An arginine on a β-strand stands out at this site on ribonuclease P protein component 1 from Candidatus Lokiarchaeota archaeon, where it shares the surface with isoleucines and acidic side chains. The binder is a 121-residue nanobody, numbered sequentially along its chain. All structures and binding effects here are computed, and only experiments could confirm them.

The target sequence is: MKIKPRNIINQKLIGLRVQVLSVHNNLPKWEGLIIDETKNLFIISEKNKKKEIRIPKNGNLFRFYVKNKIIEVNGSLLIGRPEYRIKMKRKY

The starting nanobody is: QVQLVESGGGLVQPGGSLRLSCAASGITSDYYSMGWYRQAPGKQRELVARSYRSGYANYADSVKGRFTISRDNDKSTVYLQMNSLKPEDTAVYYCNIRLYDDDGYDIGNSWGQGTQVTVSS

Predicted starting complex, target first:
């Protein structure tokens, strides 16, 4: 299934490149690769620093790089265990 | 508390192979990652490979293409297949587990006792 803005909350996000921004000031905070996920957090391998960081889904804007597209999602829409989030009914 | 039992170390000639195993007991969360670190005399402990619940695996540049980490979630065991071993791989290899709760908070970080790997002609 192609990843689109409408269905990104239902997608496996592991392996996607992402830029993390604050929802309050839209300033970039981190960039890296999503390597793991819990209910409330992404675990991201930070680019060029070879460190993993834990980033709350809530309070952050996630800019996903998918092929030649950039898809921005408010992290509050990504809350949930990955196995449940992928099956969750979209609320648009 | 999580306990880690390591096995599979030993003496091997350059170009040889070893398979390390680390079995964990006492795991209290579905969210954990397991990995291998190594420390040679006089050097800092360094990451070798780490396997995540997601299936993602991270490797040190020096072992990419030669080492493969895998995990058996049913046995709570992680393996490190080490091929094409070199003298510079000689070190004590330590198993590590990090646990997170359902919300992603850190709830455990445990180390094994270490297993010696010696690569010598």
């Amino acid at each position: 299934m192609k990843i689109k803005p409408r269905n990104i909350i239902n997608q496996k996000l592991i392996g996607l490149r992402v830029q993390v921004l604050s929802v309050h000031n839209n300033l970039p905070k981190w960039e890296g690769l999503i390597i793991d996920e819990t209910k409330n957090l992404f675990i991201i391998s930070e680019k060029n620093k070879k460190k993993e960081i834990r980033i709350p889904k809530n309070g952050n804007l996630f800019r996903f790089y998918v092929k030649n597209k950039i898809i921005e999602v408010n992290g509050s829409l990504l809350i949930g265990r990955p196995e449940y989030r992928i099956k969750m009914k979209r609320k648009y | 508390q999580v306990q880690l039992v390591e096995s599979g170390g030993g003496l091997v000639q350059p170009g040889g192979s070893l398979r390390l195993s680390c079995a964990a007991s006492g795991i209290t969360s579905d969210y954990y990652s397991m990995g291998w670190y190594r420390q040679a005399p006089g050097k800092q402990r360094e990451l070798v490979a780490r396997s995540y619940r997601s299936g993602y695996a991270n490797y040190a540049d020096s072992v990419k293409g030669r080492f493969t980490i895998s995990r058996d979630n049913d046995k709570s065991t992680v393996y490190l297949q080490m091929n094409s071993l070199k003298p510079e791989d000689t070190a004590v290899y330590y198993c590590n587990i990090r646990l997170y709760d359902d919300d992603g908070y850190d709830i455990g970080n445990s180390w094994g006792q270490g297993t010696q790997v010696t690569v010598s002609s």

What is your call on R98N: keep, cut, or indifferent? Keep; predicted binding improves. In CDR3, the binder's R98 holds a positive charge close to the target's R54. Asparagine is neutral and forms a hydrogen bond with that same arginine, so the gain probably comes from exchanging repulsion for attraction. This candidate becomes the parent sequence, on which further mutations are made.

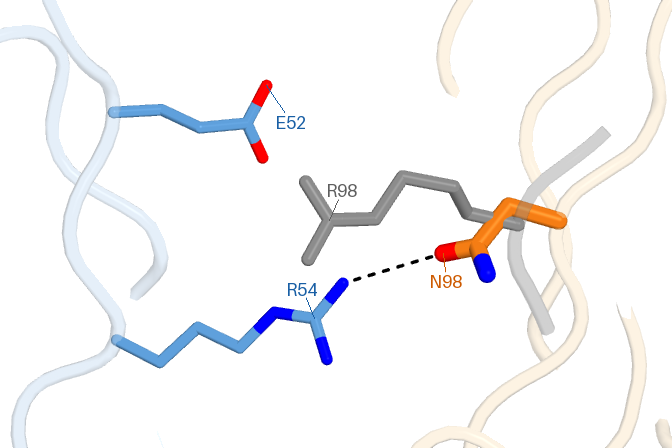
R98N is shown with the old side chain in gray, the new one in orange, and target residues E52 and R54 in blue. Dashes in these pictures mark polar contacts in a single prediction; the text counts only contacts that most of the models share.

What happens to binding in the A57T candidate? It is predicted to stay about the same. Neither alanine nor threonine at this CDR2 position makes lasting contact with the target, so the added hydroxyl and methyl groups appear to have nothing to engage. The parent sequence keeps A57.

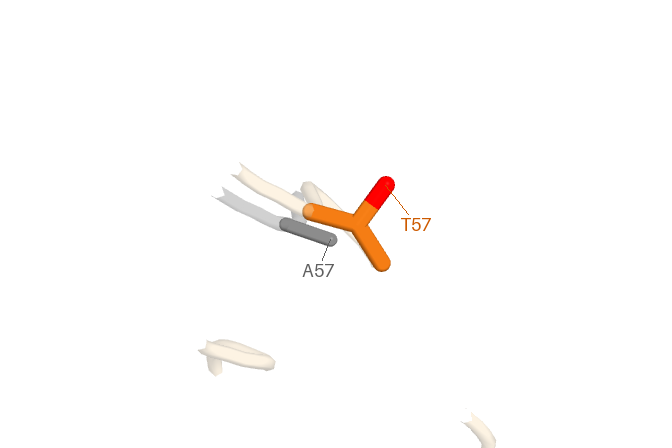
A57T is shown with no target residue near enough to draw.

What impact does D30K have on binding strength? Predicted strength decreases. D30 in CDR1 forms a salt bridge with the target's R81, and lysine would bring a like charge toward that arginine. Repulsion is a plausible cause, though the candidate has no reliable modelled pose in which to check it. D30 stays.

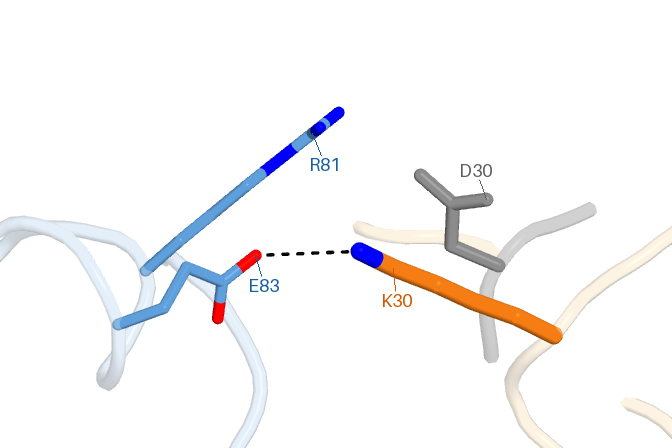
D30K is shown near target residues R81 and E83.

Does Y31F+Y52V+Y100S+G104F enhance binding to the target? No, it greatly reduces predicted binding. In the parent sequence, Y31 in CDR1 rests against target T38 and R81, Y52 in CDR2 against target I35, D36 and E52, and Y100 in CDR3 against target T38, I43 and R54. Each tyrosine also makes hydrogen bonds or a single one across the interface, and the backbone of binder G104 bonds to target R54.

The candidate cannot be placed on the target with confidence. Lost rings, altered hydrogen bonding or added bulk at the glycine could each contribute, and the set is discarded with no single culprit identified.

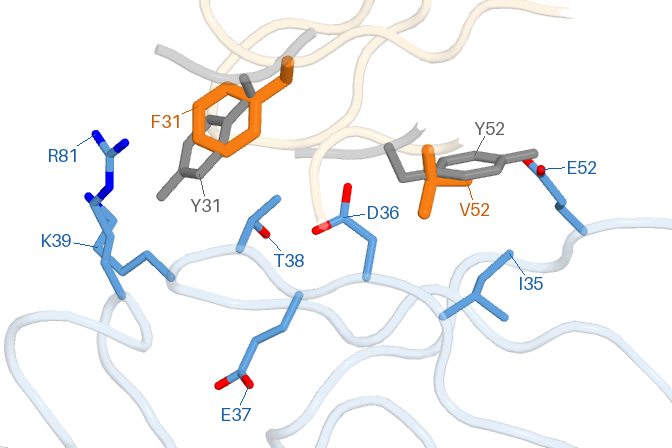
Y31F and Y52V are shown with target residues I35 through K39, E52 and R81.

Could Y52N give the binder a tighter hold? No, the predicted hold is far looser. The binder's Y52 lies across target I35, D36 and E52 and hydrogen-bonds to the glutamate. Asparagine can form hydrogen bonds too, but probably lacks the reach and broad face needed to span these strand residues. No dependable pose emerges, and the tyrosine is retained.

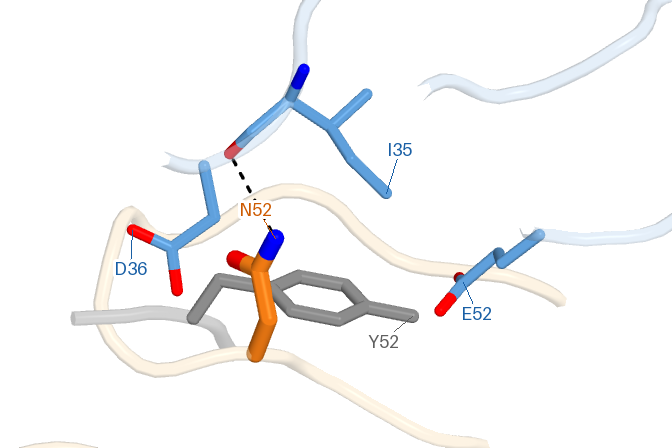
Y52N is shown with target residues I35, D36 and E52.

Is Y100R one to keep, to cut, or to regard with indifference? Cut; computed binding worsens. The binder's Y100 hydrogen-bonds to target D36 and leans on T38, I43 and R54. An arginine might suit the aspartate, but it would also put positive charge beside target R54 and remove a ring from the isoleucine. That explanation remains an inference, since the candidate's placement is uncertain.

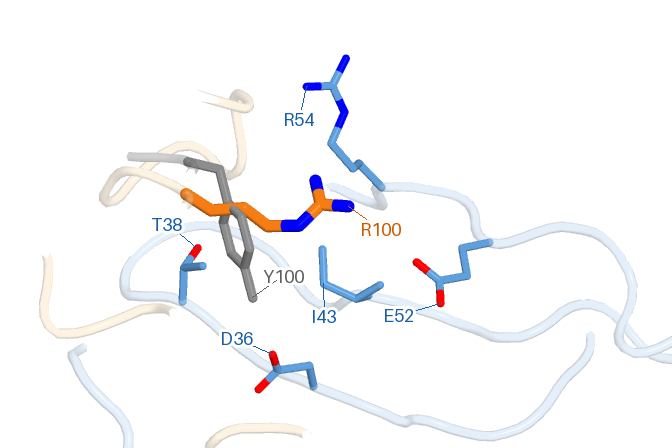
Y100R is shown among target residues D36, T38, I43, E52 and R54.

How does binding respond to Y100W? It is predicted to fall sharply. Tryptophan keeps this CDR3 position aromatic, yet the candidate finds no convincing pose. The larger ring system may fit poorly among target T38, I43 and R54, and it may not reproduce the tyrosine's hydrogen bond to target D36. The parent sequence is unchanged.

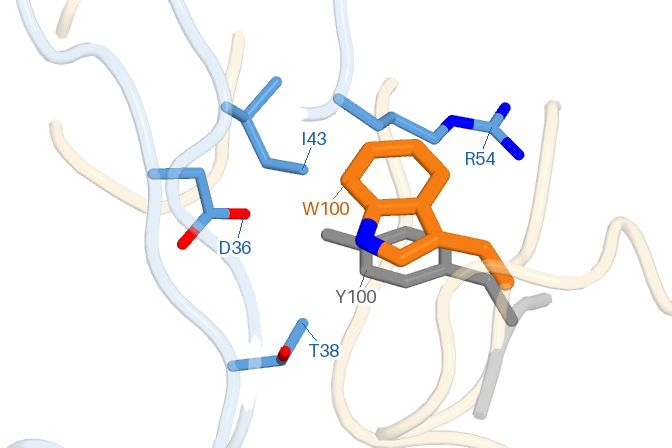
Y100W is shown with target residues D36, T38, I43 and R54.

How does Y56W affect binding strength? Modelled strength increases. Y56 in CDR2 packs against target I35 alone, whereas tryptophan extends over I14, G15 and L33 as well. A broad ring suits this nonpolar patch, and burying more of it probably explains the gain. The backbone of binder R53 also picks up a hydrogen bond to target D36. Y56W joins R98N in the parent sequence.

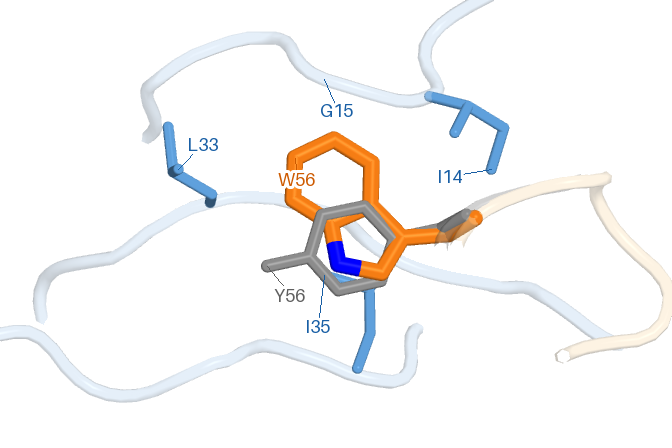
Y56W is shown with target residues I14, G15, L33 and I35.

Does the Y31D+Y52H+R53N+D102Y candidate improve binding? No, predicted binding is much weaker. The binder's new D31 forms a salt bridge with target R81, but the bridges from binder D102 to target R81 and from binder R53 to target E83 disappear. H52 in CDR2 only grazes the target, and Y102 in CDR3 scarcely reaches target K39.

The nanobody shifts, gaining hydrogen bonds from its S33 and Y37 to target D36 and E52, respectively, while its S54 loses hold of target I14, I35 and D36. The new contacts apparently fail to compensate, and none of these mutations is kept.

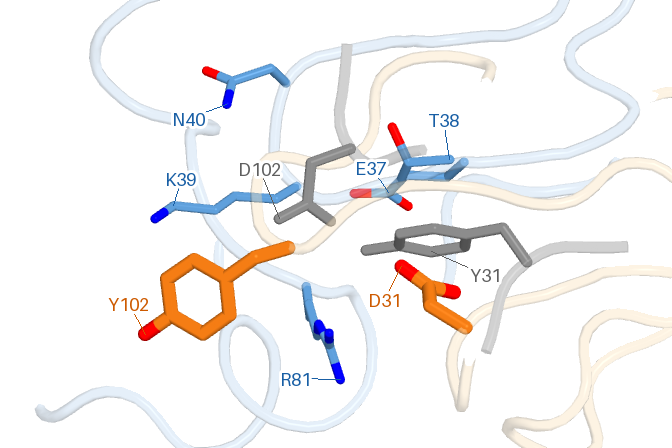
Y31D and D102Y are shown with target residues E37, T38, K39, N40 and R81.

Could D102A tighten the binder's grip? No, the grip is expected to loosen. D102 in CDR3 pairs with target R81, lies against K39, and uses its backbone to hydrogen-bond to target T38 and N40. Alanine makes only a backbone hydrogen bond with target K39, and binder Y31 loses its own bond to that residue. The carboxylate seems to help position the loop as well as supply charge, and D102 stays.

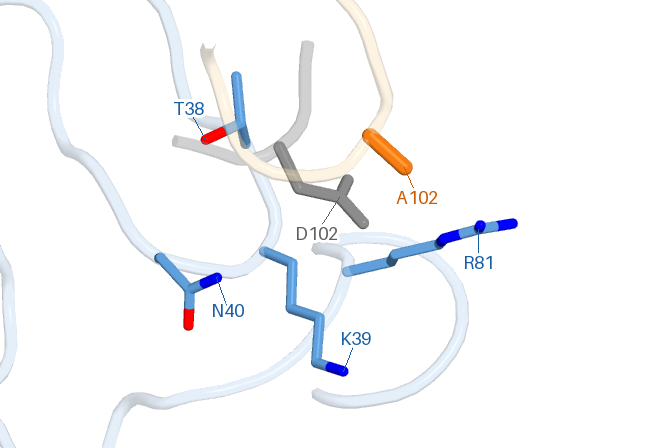
D102A is shown with target residues T38, K39, N40 and R81.

Keep, cut, or indifferent: which fits R53Y? Cut; predicted binding worsens. R53 in CDR2 forms a salt bridge with E83 on a target helix. Tyrosine preserves the backbone bond to target D36 and hydrogen-bonds to E83, but a neutral partner probably offers the glutamate less than a charged one. Nearby, binder D30 gains packing against target R81, while binder Y31 loses its hydrogen bond to it.

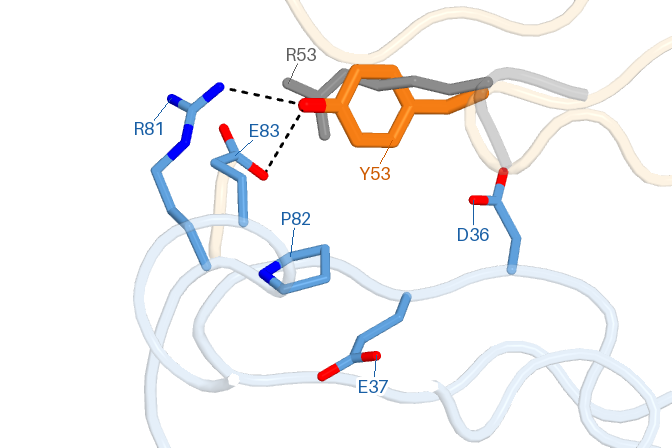
R53Y is shown with target residues D36, E37, R81, P82 and E83.

What becomes of binding with D101R? It is predicted to go up. This CDR3 position sits at the margin, brushing target T38 as aspartate and L41 as arginine. Binder Y100 gains packing against target L41, and binder D102 gains hydrogen bonds to target T38 and the N40 backbone. However, binder D30 loses its salt bridge to target R81, and binder Y31 its hydrogen bonds to target K39 and R81. These mixed changes do not clearly explain the gain. D101R enters the parent sequence.

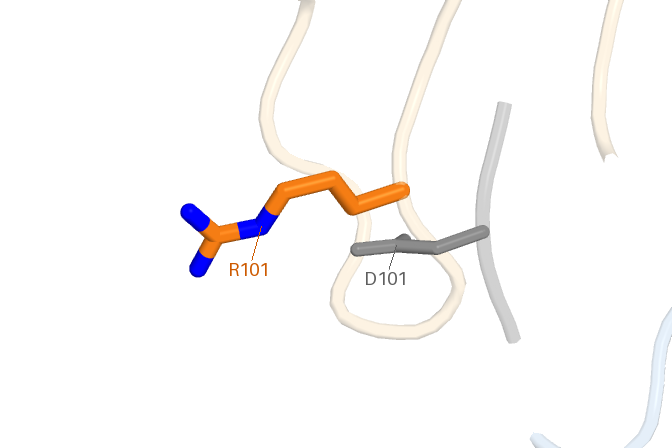
D101R is shown with no target residue close enough to include.

What is the impact of Y52F+Y100K+R101M+D106N on binding strength? Computed strength drops steeply, and no trustworthy pose is found. Phenylalanine cannot make the hydrogen bond from binder Y52 to target E52. In CDR3, D106N removes a salt-bridge partner of target R54 while Y100K brings positive charge toward it, and R101M replaces a residue with little direct contact. The charge changes look unfavorable, but their share of the loss is unknown. The candidate is dropped.

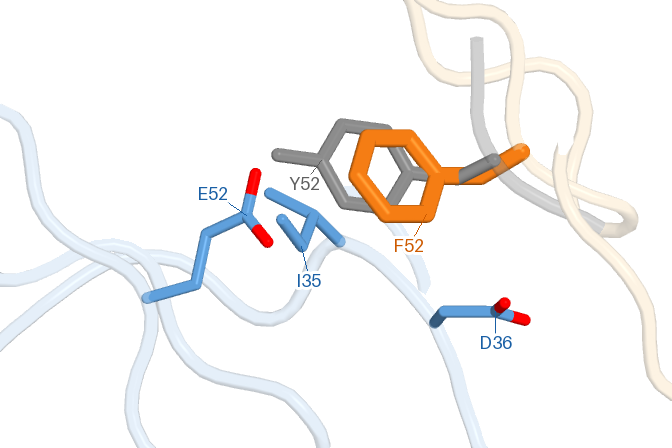
Y52F is shown with target residues I35, D36 and E52.

Does S33G+Y52F+Y100F+R101G strengthen binding? No, it reduces modelled binding by a wide margin. The phenylalanines preserve the tyrosines' packing, but binder F52 lacks the hydrogen bond to target E52. The glycines replace residues that hardly meet the target, and they may make CDR1 and CDR3 more flexible.

The loss comes despite new salt bridges from binder D30 and R50 to target R81 and E52, respectively, and a restored bond from binder Y31 to target R81. The missing hydroxyl at binder position 52 is one suspect, though this combination cannot isolate it. The parent sequence stands.

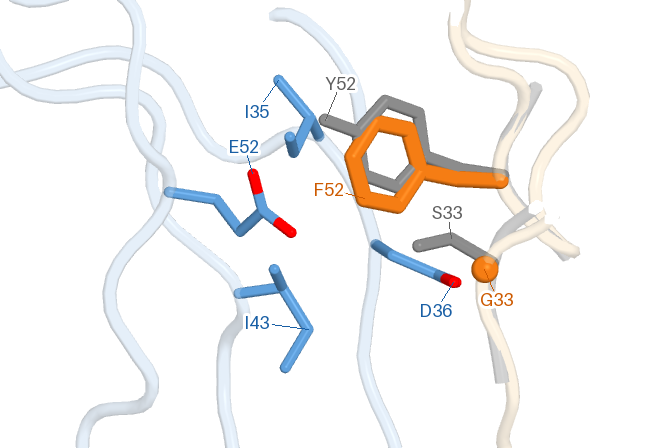
Y52F and S33G are shown with target residues I35, D36, I43 and E52.

Might W56Y+L99E+Y100W+D106P give a firmer hold on the target? No, the computed hold is much looser. Binder position 56 gives up target G15 and L33, position 100 gives up target L41, and position 99 has no steady contact before or after. Proline removes the salt bridge from binder D106 to target R54, which also loses its hydrogen bond with binder N98.

Binder D30 regains its bridge to target R81 and binder D102 bonds to the target's K39 backbone, but binder R53 now sits near the like charge of R81. Reduced nonpolar coverage and poorer pairing of target R54 may act together, and the set is rejected.

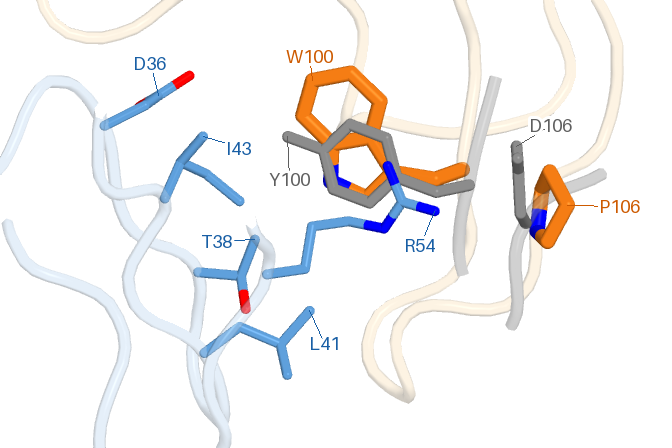
Y100W and D106P are shown with target residues D36, T38, L41, I43 and R54.

What is your call on D30Y+S33V+Y100E+D106P: keep, cut, or indifferent? Keep; predicted binding improves. In CDR1, Y30 lies against target R81 and E83 and hydrogen-bonds to E83, where the parent's D30 has no stable contact. Binder V33 only skims target R54. In CDR3, P106 leaves the interface, but E100 trades the tyrosine's packing for a salt bridge with target R54, apparently taking over the role of D106.

The pose shifts, and binder Y31 settles against target D36 and I43, with a hydrogen bond to D36. Binder W56 loses target G15, while binder N98 and D102 give up side-chain bonds to target R54 and T38, respectively. The gain belongs to the combination, and all four mutations pass into the parent sequence.

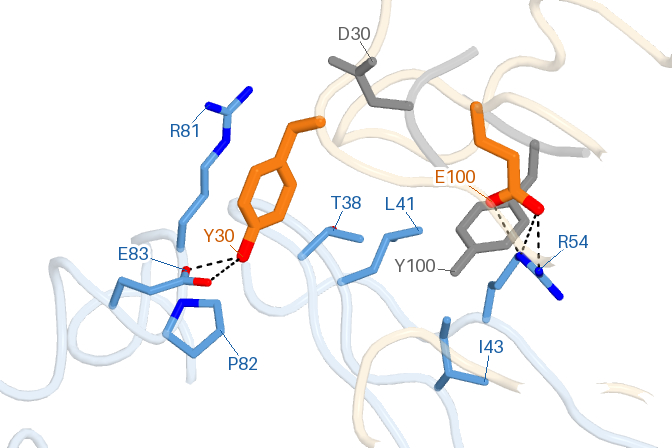
Y100E and D30Y are shown with target residues including I43, R54, R81 and E83.

What happens to binding in the N58L candidate? It is expected to stay roughly level. N58 in CDR2 hydrogen-bonds to target E52, which leucine only brushes. That bond seems to add little, perhaps because binder Y52 already partners the glutamate. The parent sequence keeps N58.

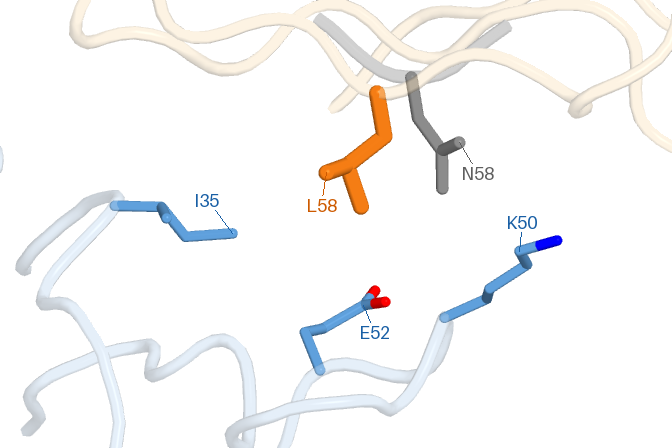
N58L is shown with target residues I35, K50 and E52.

The best design overall carries D30Y+S33V+Y56W+R98N+Y100E+D101R+D106P. Its interface is modelled with confidence, and its predicted binding is far better than that of the starting nanobody.

Its sequence is: QVQLVESGGGLVQPGGSLRLSCAASGITSYYYVMGWYRQAPGKQRELVARSYRSGWANYADSVKGRFTISRDNDKSTVYLQMNSLKPEDTAVYYCNINLERDDGYPIGNSWGQGTQVTVSS

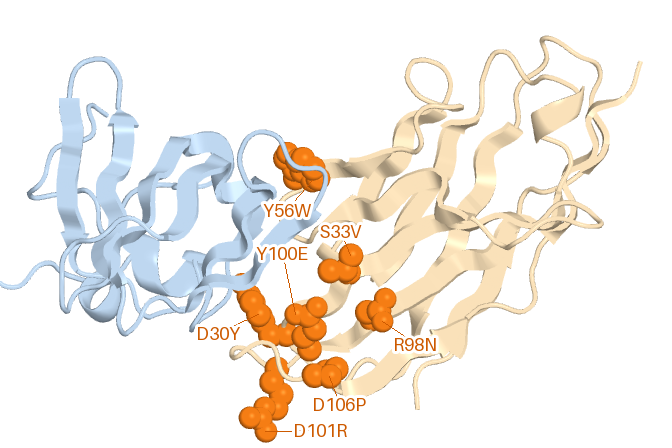
The final complex is shown with the target in pale blue, the binder in pale orange, and side chains that differ from the start as orange spheres.

The predictions favor a binder whose CDR2 covers the target's strands. That means tyrosine at position 52 to span target I35, D36 and E52, and tryptophan at 56 beside target I35. Binder S54 contacts target I14, I35 and D36, although its importance is untested. In CDR1, the favored design sets Y31 against target D36, T38 and I43, and Y30 against target R81 and E83.

They also favor complementary charges: arginine at binder position 53 for target E83, aspartate at 102 for target R81, and an acidic partner for target R54. That partner can be binder D106 or, with the accompanying mutations, E100, with neutral asparagine at 98. Arginine is preferred to aspartate at binder position 101, for reasons the contacts leave unclear.

By the same predictions, a binder should avoid positive side chains facing target R54 or R81, tryptophan at its own position 100, a small replacement for its Y52, and the removal of a salt bridge from its R53 or D102.